This site posed a mixed chemical problem. The target, a DNA-binding helix-turn-helix protein, offered a greasy patch formed by I55, I59 and M36, bordered by polar N33, S35 and Q62, by basic R34 and by acidic D58 and D65. A binder had to cover the first without stranding the others. The binder was a nanobody, numbered sequentially along the chain shown. Every structure and every outcome below was computed, and nothing was measured at the bench.

Target sequence: MRQRTKHPATELTGMKLRELREKAGMTLRELANRSMIDFTYIKKIELGVSDPSIITLDILLQAMDLNLQDFFDSEYEYNFLQIEGNSEKNDI

Starting nanobody: QVQLQESGGGLVQAGGSLRLSCAASGTTFTILMMGWYRQAPGKQREWVAGINILGNTKYADFVKGRFTISRDNAKNTVFLQMNSLKPEDTAVYYCNRHPSVEGVGSGPWGKGTQVTVSS

Co-folded model of the target and the binder:
């Protein structure tokens, strides 16, 4: 059985994108129309099946009057390195 | 601050063609999304066409294949090639950074460029 490689980054990105779209009261078709990105591709991104480029993500966000800074703002942690049992983060 | 300048309008007979241009200035970054809108006297501004930085396009239903939107990312310029023009295409044409289907657009509107199609 062949399966796609799953990664937390694409899953988190897709989940957050969907949450922002639904919070804006926007359907997938409305987002596709405003962004001019294919409806099916947006759906795959939201499901975490497709890994969008930074530019694609920026287009989708701008279609919702958001930007990359808004998207990556502190609410979700994109640190997937769980190296040690110590929960403390080291400074640079 | 991003500024947009429309040009290329004029008087043309029905069936004729015009090419509109929209040049962006006040930024060194390529504009993510651009759209064309139009407003005839006494009517609401309506969206005509949009294009994103990747080259994907969308058109209003009334275009019916007569117009083609394109862009030159290096020059931050967007074009509208209008063919098979009809008198009902007579309007002031505007460009804007956000190609909303409702004509809402982001940022201020420019003076536009007049297109007049005579029968």
């Amino acid at each position: 059985m062949r399966q796609r490689t799953k990664h937390p980054a694409t899953e988190l990105t897709g989940m957050k994108l969907r949450e922002l779209r639904e919070k804006a009261g926007m359907t997938l078709r409305e987002l596709a129309n405003r962004s001019m990105i294919d409806f099916t591709y947006i759906k795959k991104i939201e499901l975490g099946v497709s890994d969008p480029s930074i530019i694609t993500l920026d287009i989708l966000l701008q279609a919702m009057d958001l930007n990359l800074q808004d998207f990556f703002d502190s609410e979700y942690e994109y640190n997937f390195l769980q190296i040690e049992g110590n929960s403390e983060k080291n400074d640079i | 601050q991003v500024q947009l300048q429309e040009s290329g309008g004029g008087l043309v007979q029905a069936g004729g063609s015009l090419r509109l241009s929209c040049a962006a200035s006040g930024t060194t970054f390529t504009i993510l999304m651009m759209g064309w809108y139009r407003q005839a006297p006494g009517k609401q501004r309506e969206w005509v066409a949009g294009i994103n930085i990747l080259g994907n396009t969308k058109y209003a239903d009334f275009v019916k294949g007569r117009f083609t939107i394109s862009r030159d990312n290096a020059k931050n310029t967007v074009f509208l090639q209008m063919n098979s023009l009809k008198p009902e295409d007579t309007a002031v044409y505007y460009c804007n950074r956000h190609p909303s289907v409702e004509g809402v657009g982001s940022g201020p509107w420019g003076k536009g460029t007049q297109v007049t199609v005579s029968s």

In the starting model, the binder's L32 and M33 (CDR1) and I53 and L54 (CDR2) covered the greasy patch. N52 hydrogen-bonded to the backbone of S35, while N56, K58 and P99 (CDR3) touched M36.

**G50V, I51F and K58Q**

The first mutant carried three CDR2 substitutions, G50V, I51F and K58Q. Carrying them, the complex with the target was predicted to be far less stable than the running best, which remained the starting design. G50 and I51 had only grazed the target's M36, whereas K58 had lain against N33 and M36. The mutant had no reliable predicted placement, so its new contacts cannot be read. Added bulk at 50 and 51 may have disturbed the loop, but the three effects cannot be separated.

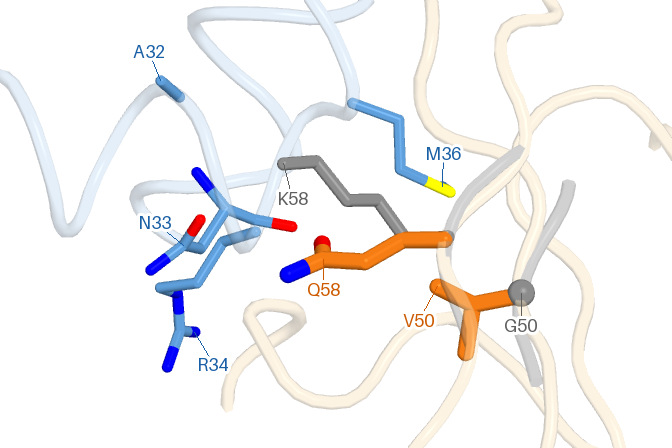
K58Q and G50V, laid onto the earlier design's pose, near target residues A32, N33, R34 and M36 (old side chains gray, new ones orange, target residues blue). Here and below, any dashes link polar atoms that lie close in one sampled model; only those that persist from model to model count as bonds in the text.

**L32I, I51A and N52A**

This mutant joined L32I in CDR1 to I51A and N52A in CDR2. With these substitutions, the overall complex was predicted to be much more loosely bound, and the running best stood. L32 had covered D58, I59 and Q62 of the target; N52 had touched M36 and I59 besides its hydrogen bond to S35. Alanine cannot make that side-chain hydrogen bond, which probably contributed. Again the predicted placement was too uncertain to show what replaced these contacts.

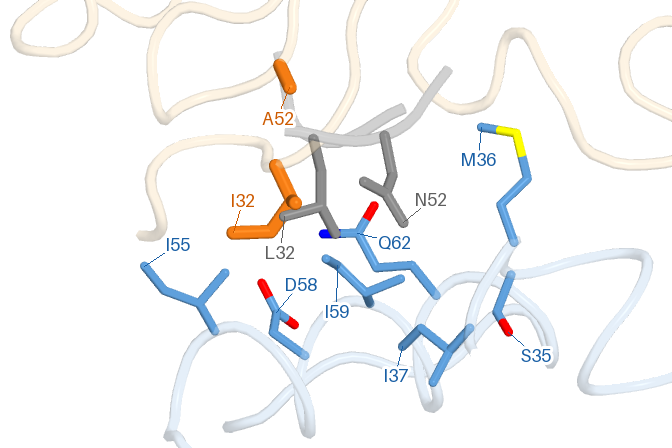
L32I and N52A near target residues S35, M36, I37, I55, D58, I59 and Q62.

**M33I and V101K**

Here M33I in CDR1 was paired with V101K in CDR3. With both, the association of this binder with the target was predicted to improve, and the mutant became the running best. M33 had touched M36, I59 and Q62; I33 gave up M36 but reached A63. K101 came only marginally near R34, where V101 had made no steady contact. N56 also gained a hydrogen bond to the backbone of M36. The compact isoleucine plausibly suited the I59–A63 surface, although its share of the gain was not isolated.

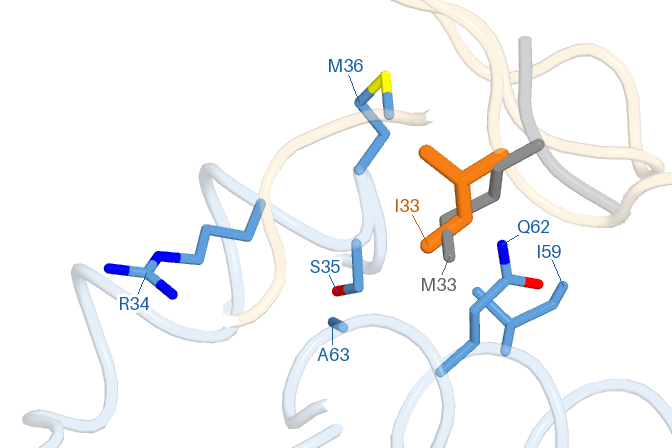
M33I near target residues R34, S35, M36, I59, Q62 and A63.

**H98Q, S100P and E102D**

Three CDR3 substitutions followed: H98Q, S100P and E102D. Carrying them, the complex with the target was predicted to be more stable than the running best, and all three were kept. H98 had made no steady contact; the Q98 side chain hydrogen-bonded to the backbone of R34, and its own backbone to Q62. S100 lost a backbone hydrogen bond to R34 on becoming proline, and D102 made only slight contact with D65. Nearby, R97 formed a salt bridge with D65 and P99 reached A63. The new polar and charged contacts probably outweighed the loss, but no single substitution can claim the gain.

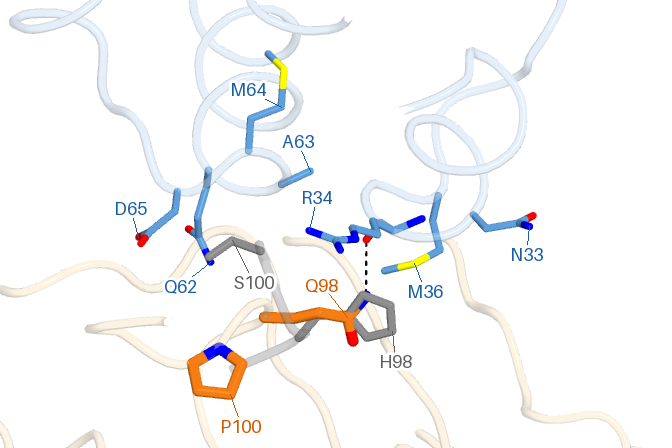
H98Q and S100P near target residues N33, R34, M36, Q62, A63, M64 and D65.

**L32H and I51M**

The next mutant combined L32H in CDR1 with I51M in CDR2. With these substitutions, the overall complex was predicted to be much more loosely bound, so neither was kept. H32 retained the contacts of L32 with D58, I59 and Q62 and even added a hydrogen bond to D58, while M51 grazed M36 as I51 had. Elsewhere, R97 and Q98 lost contacts with Q62, and P99 left A63. A polar ring over I59 may have been costly, but the direct contacts alone do not explain so large a drop.

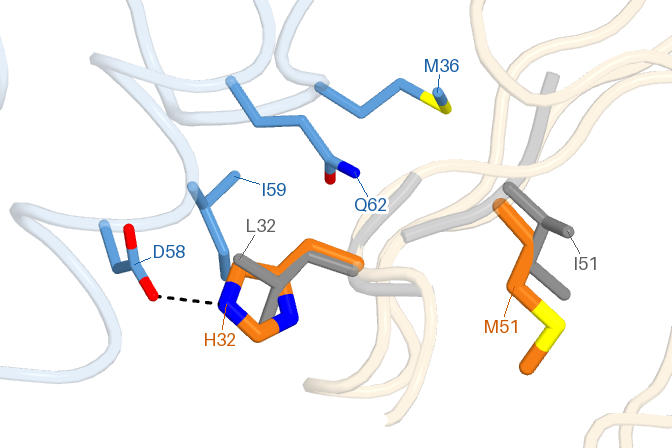
L32H and I51M near target residues M36, D58, I59 and Q62.

**I31L, I51V and P99L**

This mutant brought together I31L in CDR1, I51V in CDR2 and P99L in CDR3. With all three, the association of this binder with the target was predicted to hold, without gain, and the running best was retained. L99 exchanged the contacts of P99 with A63 and D65 for a backbone hydrogen bond to R34. L31 gained a backbone hydrogen bond to Q62, but neighboring L32 lost its contacts with D58, I59 and Q62. V51 behaved like I51. Gains and losses apparently offset each other.

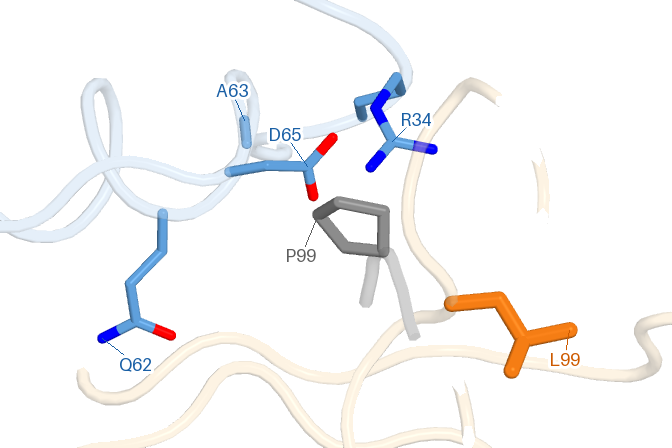
P99L near target residues R34, Q62, A63 and D65.

**I33V and N56S**

I33V in CDR1 was tested together with N56S in CDR2. Carrying both, the complex with the target was predicted to be far less stable than the running best, and they were dropped. I33 had filled the surface of I59, Q62 and A63, with a backbone hydrogen bond to Q62; the smaller V33 made only marginal contacts. S56 still touched M36 but lost the side-chain hydrogen bond to its backbone. Lost bulk at 33 and lost polar reach at 56 are both likely contributors.

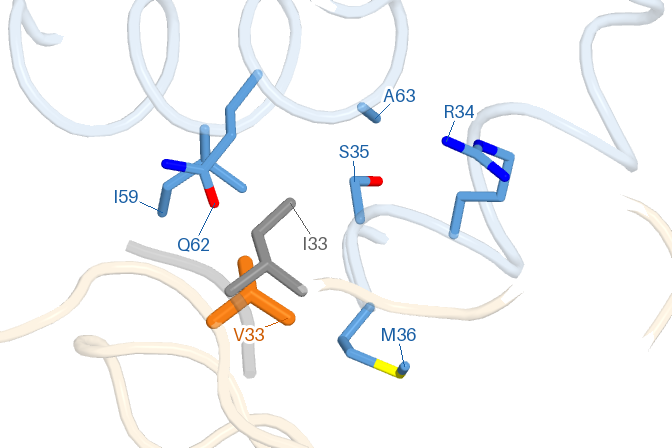
I33V near target residues R34, S35, M36, I59, Q62 and A63.

**N52Q and P99H**

N52Q in CDR2 came with P99H in CDR3. With these substitutions, the overall complex was predicted to be much more loosely bound, and the running best was unchanged. N52 had hydrogen-bonded to the backbones of S35 and M36, and P99 had rested against A63 and D65. Glutamine keeps the amide of asparagine but is longer, so it may have fitted poorly at 52. The uncertain placement leaves this open, as it does the part played by H99.

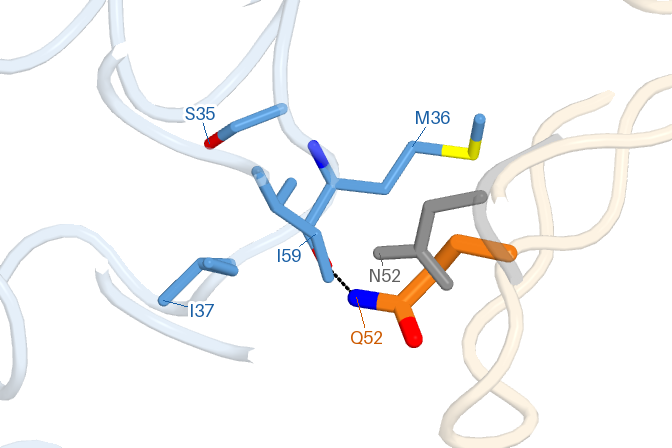
N52Q near target residues S35, M36, I37 and I59.

**K58S and S106N**

K58S in CDR2 was combined with S106N in CDR3. With both, the association of this binder with the target was predicted to improve, and they were carried forward. S58 kept the contact with M36 but gave up the one K58 had made with N33. Position 106 lacked steady contact before and after. Meanwhile K101 gained a salt bridge with D65, an attraction of opposite charges that may account for part of the gain.

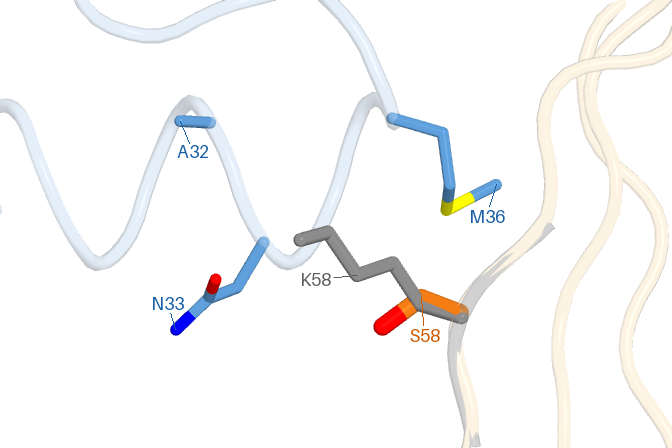
K58S near target residues A32, N33 and M36.

**S58K, P100S and K101E**

This mutant returned lysine to CDR2 through S58K and added P100S and K101E in CDR3. Carrying the three, the complex with the target was predicted to be less stable than the running best, which stayed in place. K58 regained N33, and position 100 remained without steady contact. E101, however, replaced the salt bridge to D65 with slight contacts to E30 and R34. Putting a negative charge near acidic D65 was probably unfavorable.

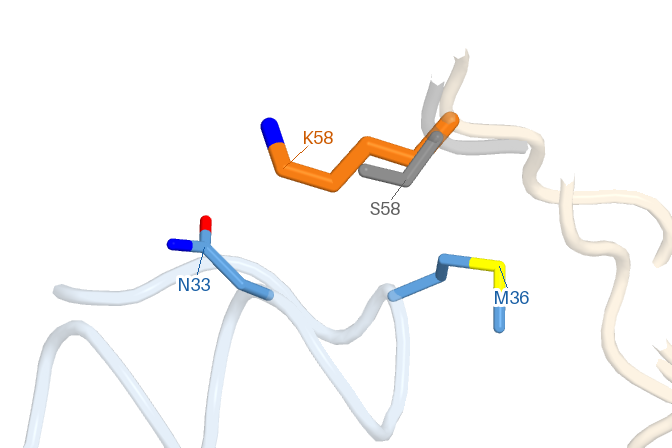
S58K near target residues N33 and M36.

**T28G and V104E**

T28G in CDR1 and V104E in CDR3 both lay away from steady target contact. With these substitutions, the overall complex was predicted to be just as tightly bound, and the running best was kept. Neither new residue made contact. L32 gained a backbone hydrogen bond to Q62 and I33 touched S35, while N56 left M36 and P99 left D65. These small exchanges seem to have balanced.

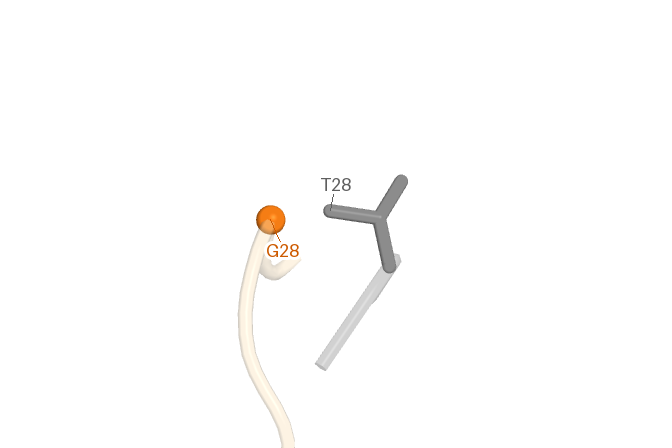
T28G, with no target residue close enough to be drawn.

**F29Y and G107D**

F29Y in CDR1 and G107D in CDR3 were likewise remote from the target. With both, the association of this binder with the target was predicted to deteriorate, and they were set aside. Neither position made steady contact before or after, and no interface contact was seen to change. The contacts therefore offer no explanation.

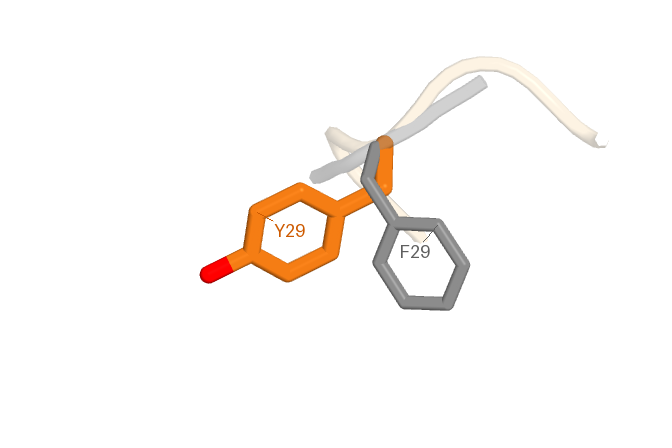
F29Y, with no target residue close enough to be drawn.

**L54F and R97K**

L54F in CDR2 was joined to R97K in CDR3. Carrying them, the complex with the target was predicted to be less stable than the running best, so both were discarded. F54 widened the greasy contact from I59 to I37, I55 and I59. K97, though still positively charged, lost both the salt bridge to D65 and the contact with Q62. The extra aromatic surface evidently did not make up for the losses in CDR3.

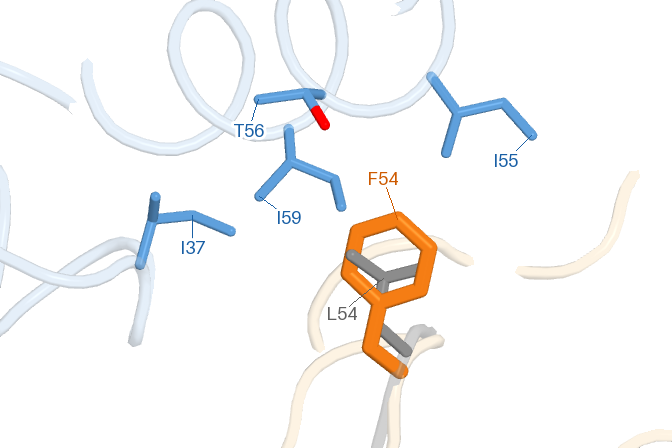
L54F near target residues I37, I55, T56 and I59.

**I33Y and I53M**

I33Y in CDR1 accompanied I53M in CDR2. With these substitutions, the overall complex was predicted to be much more loosely bound, and the running best survived. Y33 left I59, Q62 and A63 for M36, while M53 moved from I59 to I55. The hydrogen bonds from the side chains of N56 and Q98 and the R97–D65 salt bridge also vanished. The large tyrosine ring probably could not occupy the place of isoleucine.

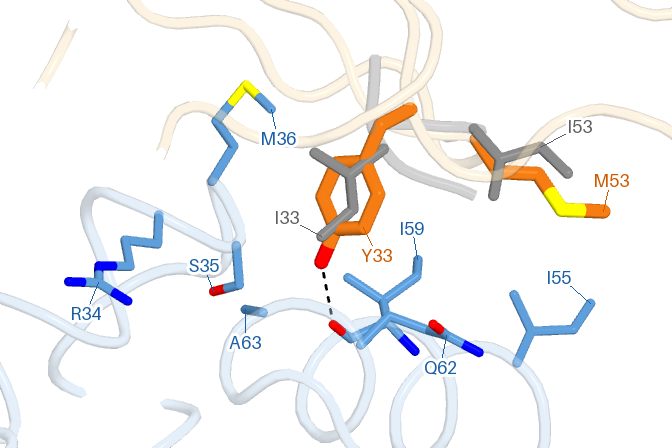
I33Y and I53M near target residues R34, S35, M36, I55, I59, Q62 and A63.

**I51V and Q98D**

I51V in CDR2 was paired with Q98D in CDR3. With both, the association of this binder with the target was predicted to deteriorate, and neither was adopted. V51 grazed M36 just as I51 had. D98 lost the side-chain hydrogen bond to the backbone of R34 and the backbone one to Q62. The shorter, charged side chain is the likelier cause, though the pair was not separated.

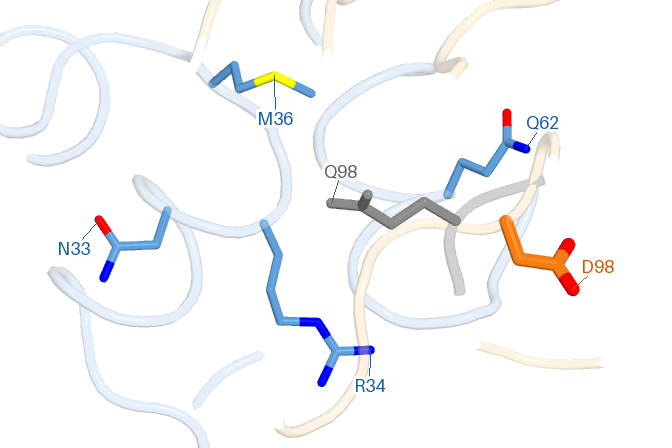
Q98D near target residues N33, R34, M36 and Q62.

**N56D and R97T**

N56D in CDR2 was combined with R97T in CDR3. Carrying both, the complex with the target was predicted to be less stable than the running best, which was left unaltered. D56 still touched M36 but lost the hydrogen bond to its backbone. T97, short and uncharged, could not maintain the salt bridge to D65. Either loss may have mattered, and new contacts from P100 and K101 to R34 did not compensate.

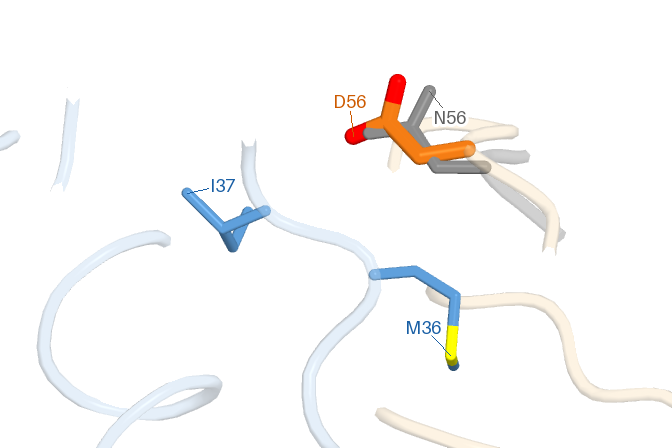
N56D near target residues M36 and I37.

**L32F, G50T and I51V**

This mutant combined L32F in CDR1 with G50T and I51V in CDR2. With these substitutions, the overall complex was predicted to be much more loosely bound, and none was retained. L32 had covered D58, I59 and Q62. The bulkier F32 may not have fitted there, but the placement was too uncertain to tell, and G50T could equally have contributed.

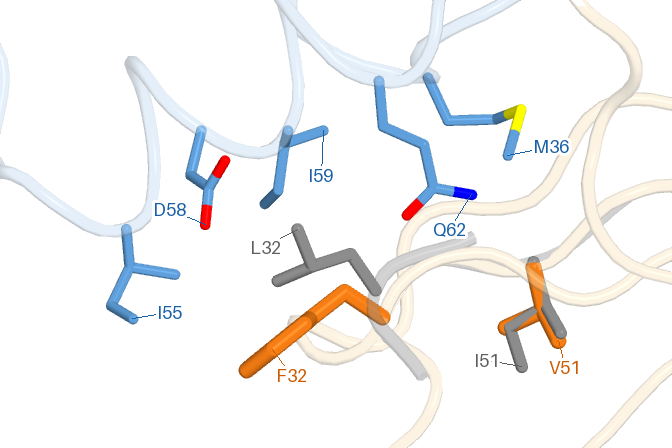
L32F and I51V, laid onto the earlier design's pose, near target residues M36, I55, D58, I59 and Q62.

**I51L and N56V**

Both I51L and N56V lay in CDR2. With the pair, the association of this binder with the target was predicted to deteriorate, and the running best was not replaced. L51 still only grazed M36. V56 kept its contact with M36 but, having no polar group, lost the side-chain hydrogen bond, a probable cause. The K101–D65 salt bridge disappeared as well.

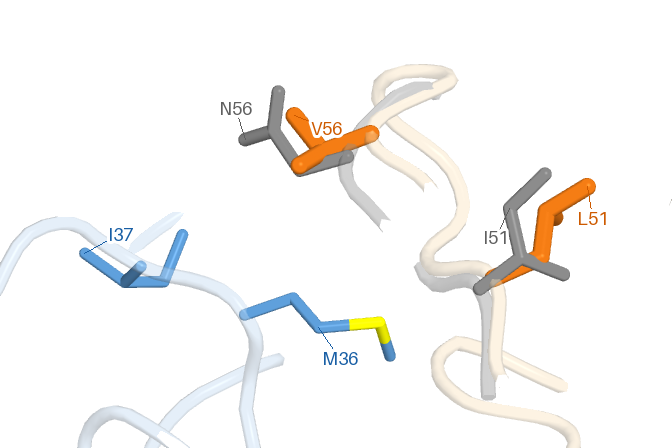
N56V and I51L near target residues M36 and I37.

**S58K and K101A**

The last mutant paired S58K in CDR2 with K101A in CDR3. Carrying both, the complex with the target was predicted to be less stable than the running best. K58 again reached N33 as well as M36, but the uncharged A101 could not form the salt bridge to D65 and P99 lost its contact there. The missing charge pair is a likely reason, though S58K was not tested alone.

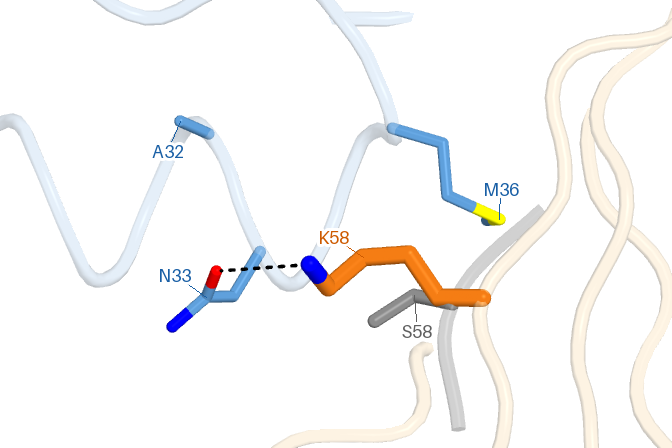
S58K near target residues A32, N33 and M36.

The overall best was therefore the mutant that introduced K58S and S106N on top of M33I, V101K, H98Q, S100P and E102D. It was predicted to bind far better than the starting design, with moderate confidence in its modelled interface.

Final nanobody: QVQLQESGGGLVQAGGSLRLSCAASGTTFTILIMGWYRQAPGKQREWVAGINILGNTSYADFVKGRFTISRDNAKNTVFLQMNSLKPEDTAVYYCNRQPPKDGVGNGPWGKGTQVTVSS

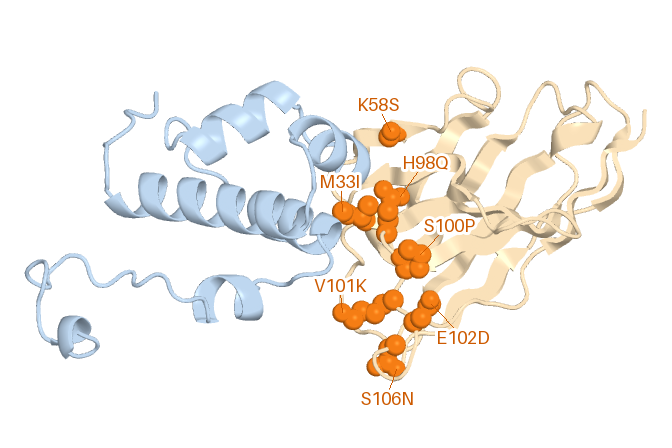
The whole final complex, with the target pale blue, the binder pale orange and the side chains that differ from the start shown as orange spheres.

**What this target wants from a binder**

The predictions favor a compact greasy core flanked by precise polar contacts. Against I59 and Q62, they favor leucine at 32 and isoleucine at 33; every replacement tried from the running best at these two positions accompanied a large loss. I53 and L54 complete the cover over I59, and a larger aromatic at 54 brought no demonstrated benefit.

Around S35 and M36, the predictions favor asparagine at both 52 and 56, whose side chains hydrogen-bond to the target's backbone. Shorter, longer, charged or greasy substitutes all appeared in weaker mutants. In CDR3, they favor glutamine at 98 near R34, and arginine at 97 with lysine at 101 facing acidic D65. Positive charge alone may not suffice at 97, since lysine there lost the contact.

Serine at 58 is favored more cautiously, because its changes always came with others. Position 99 tolerated leucine in one combination, while added bulk at 50 appeared only in mutants that fared badly. Nearly all these lessons come from combined substitutions, so they are best treated as predicted preferences still to be tested singly.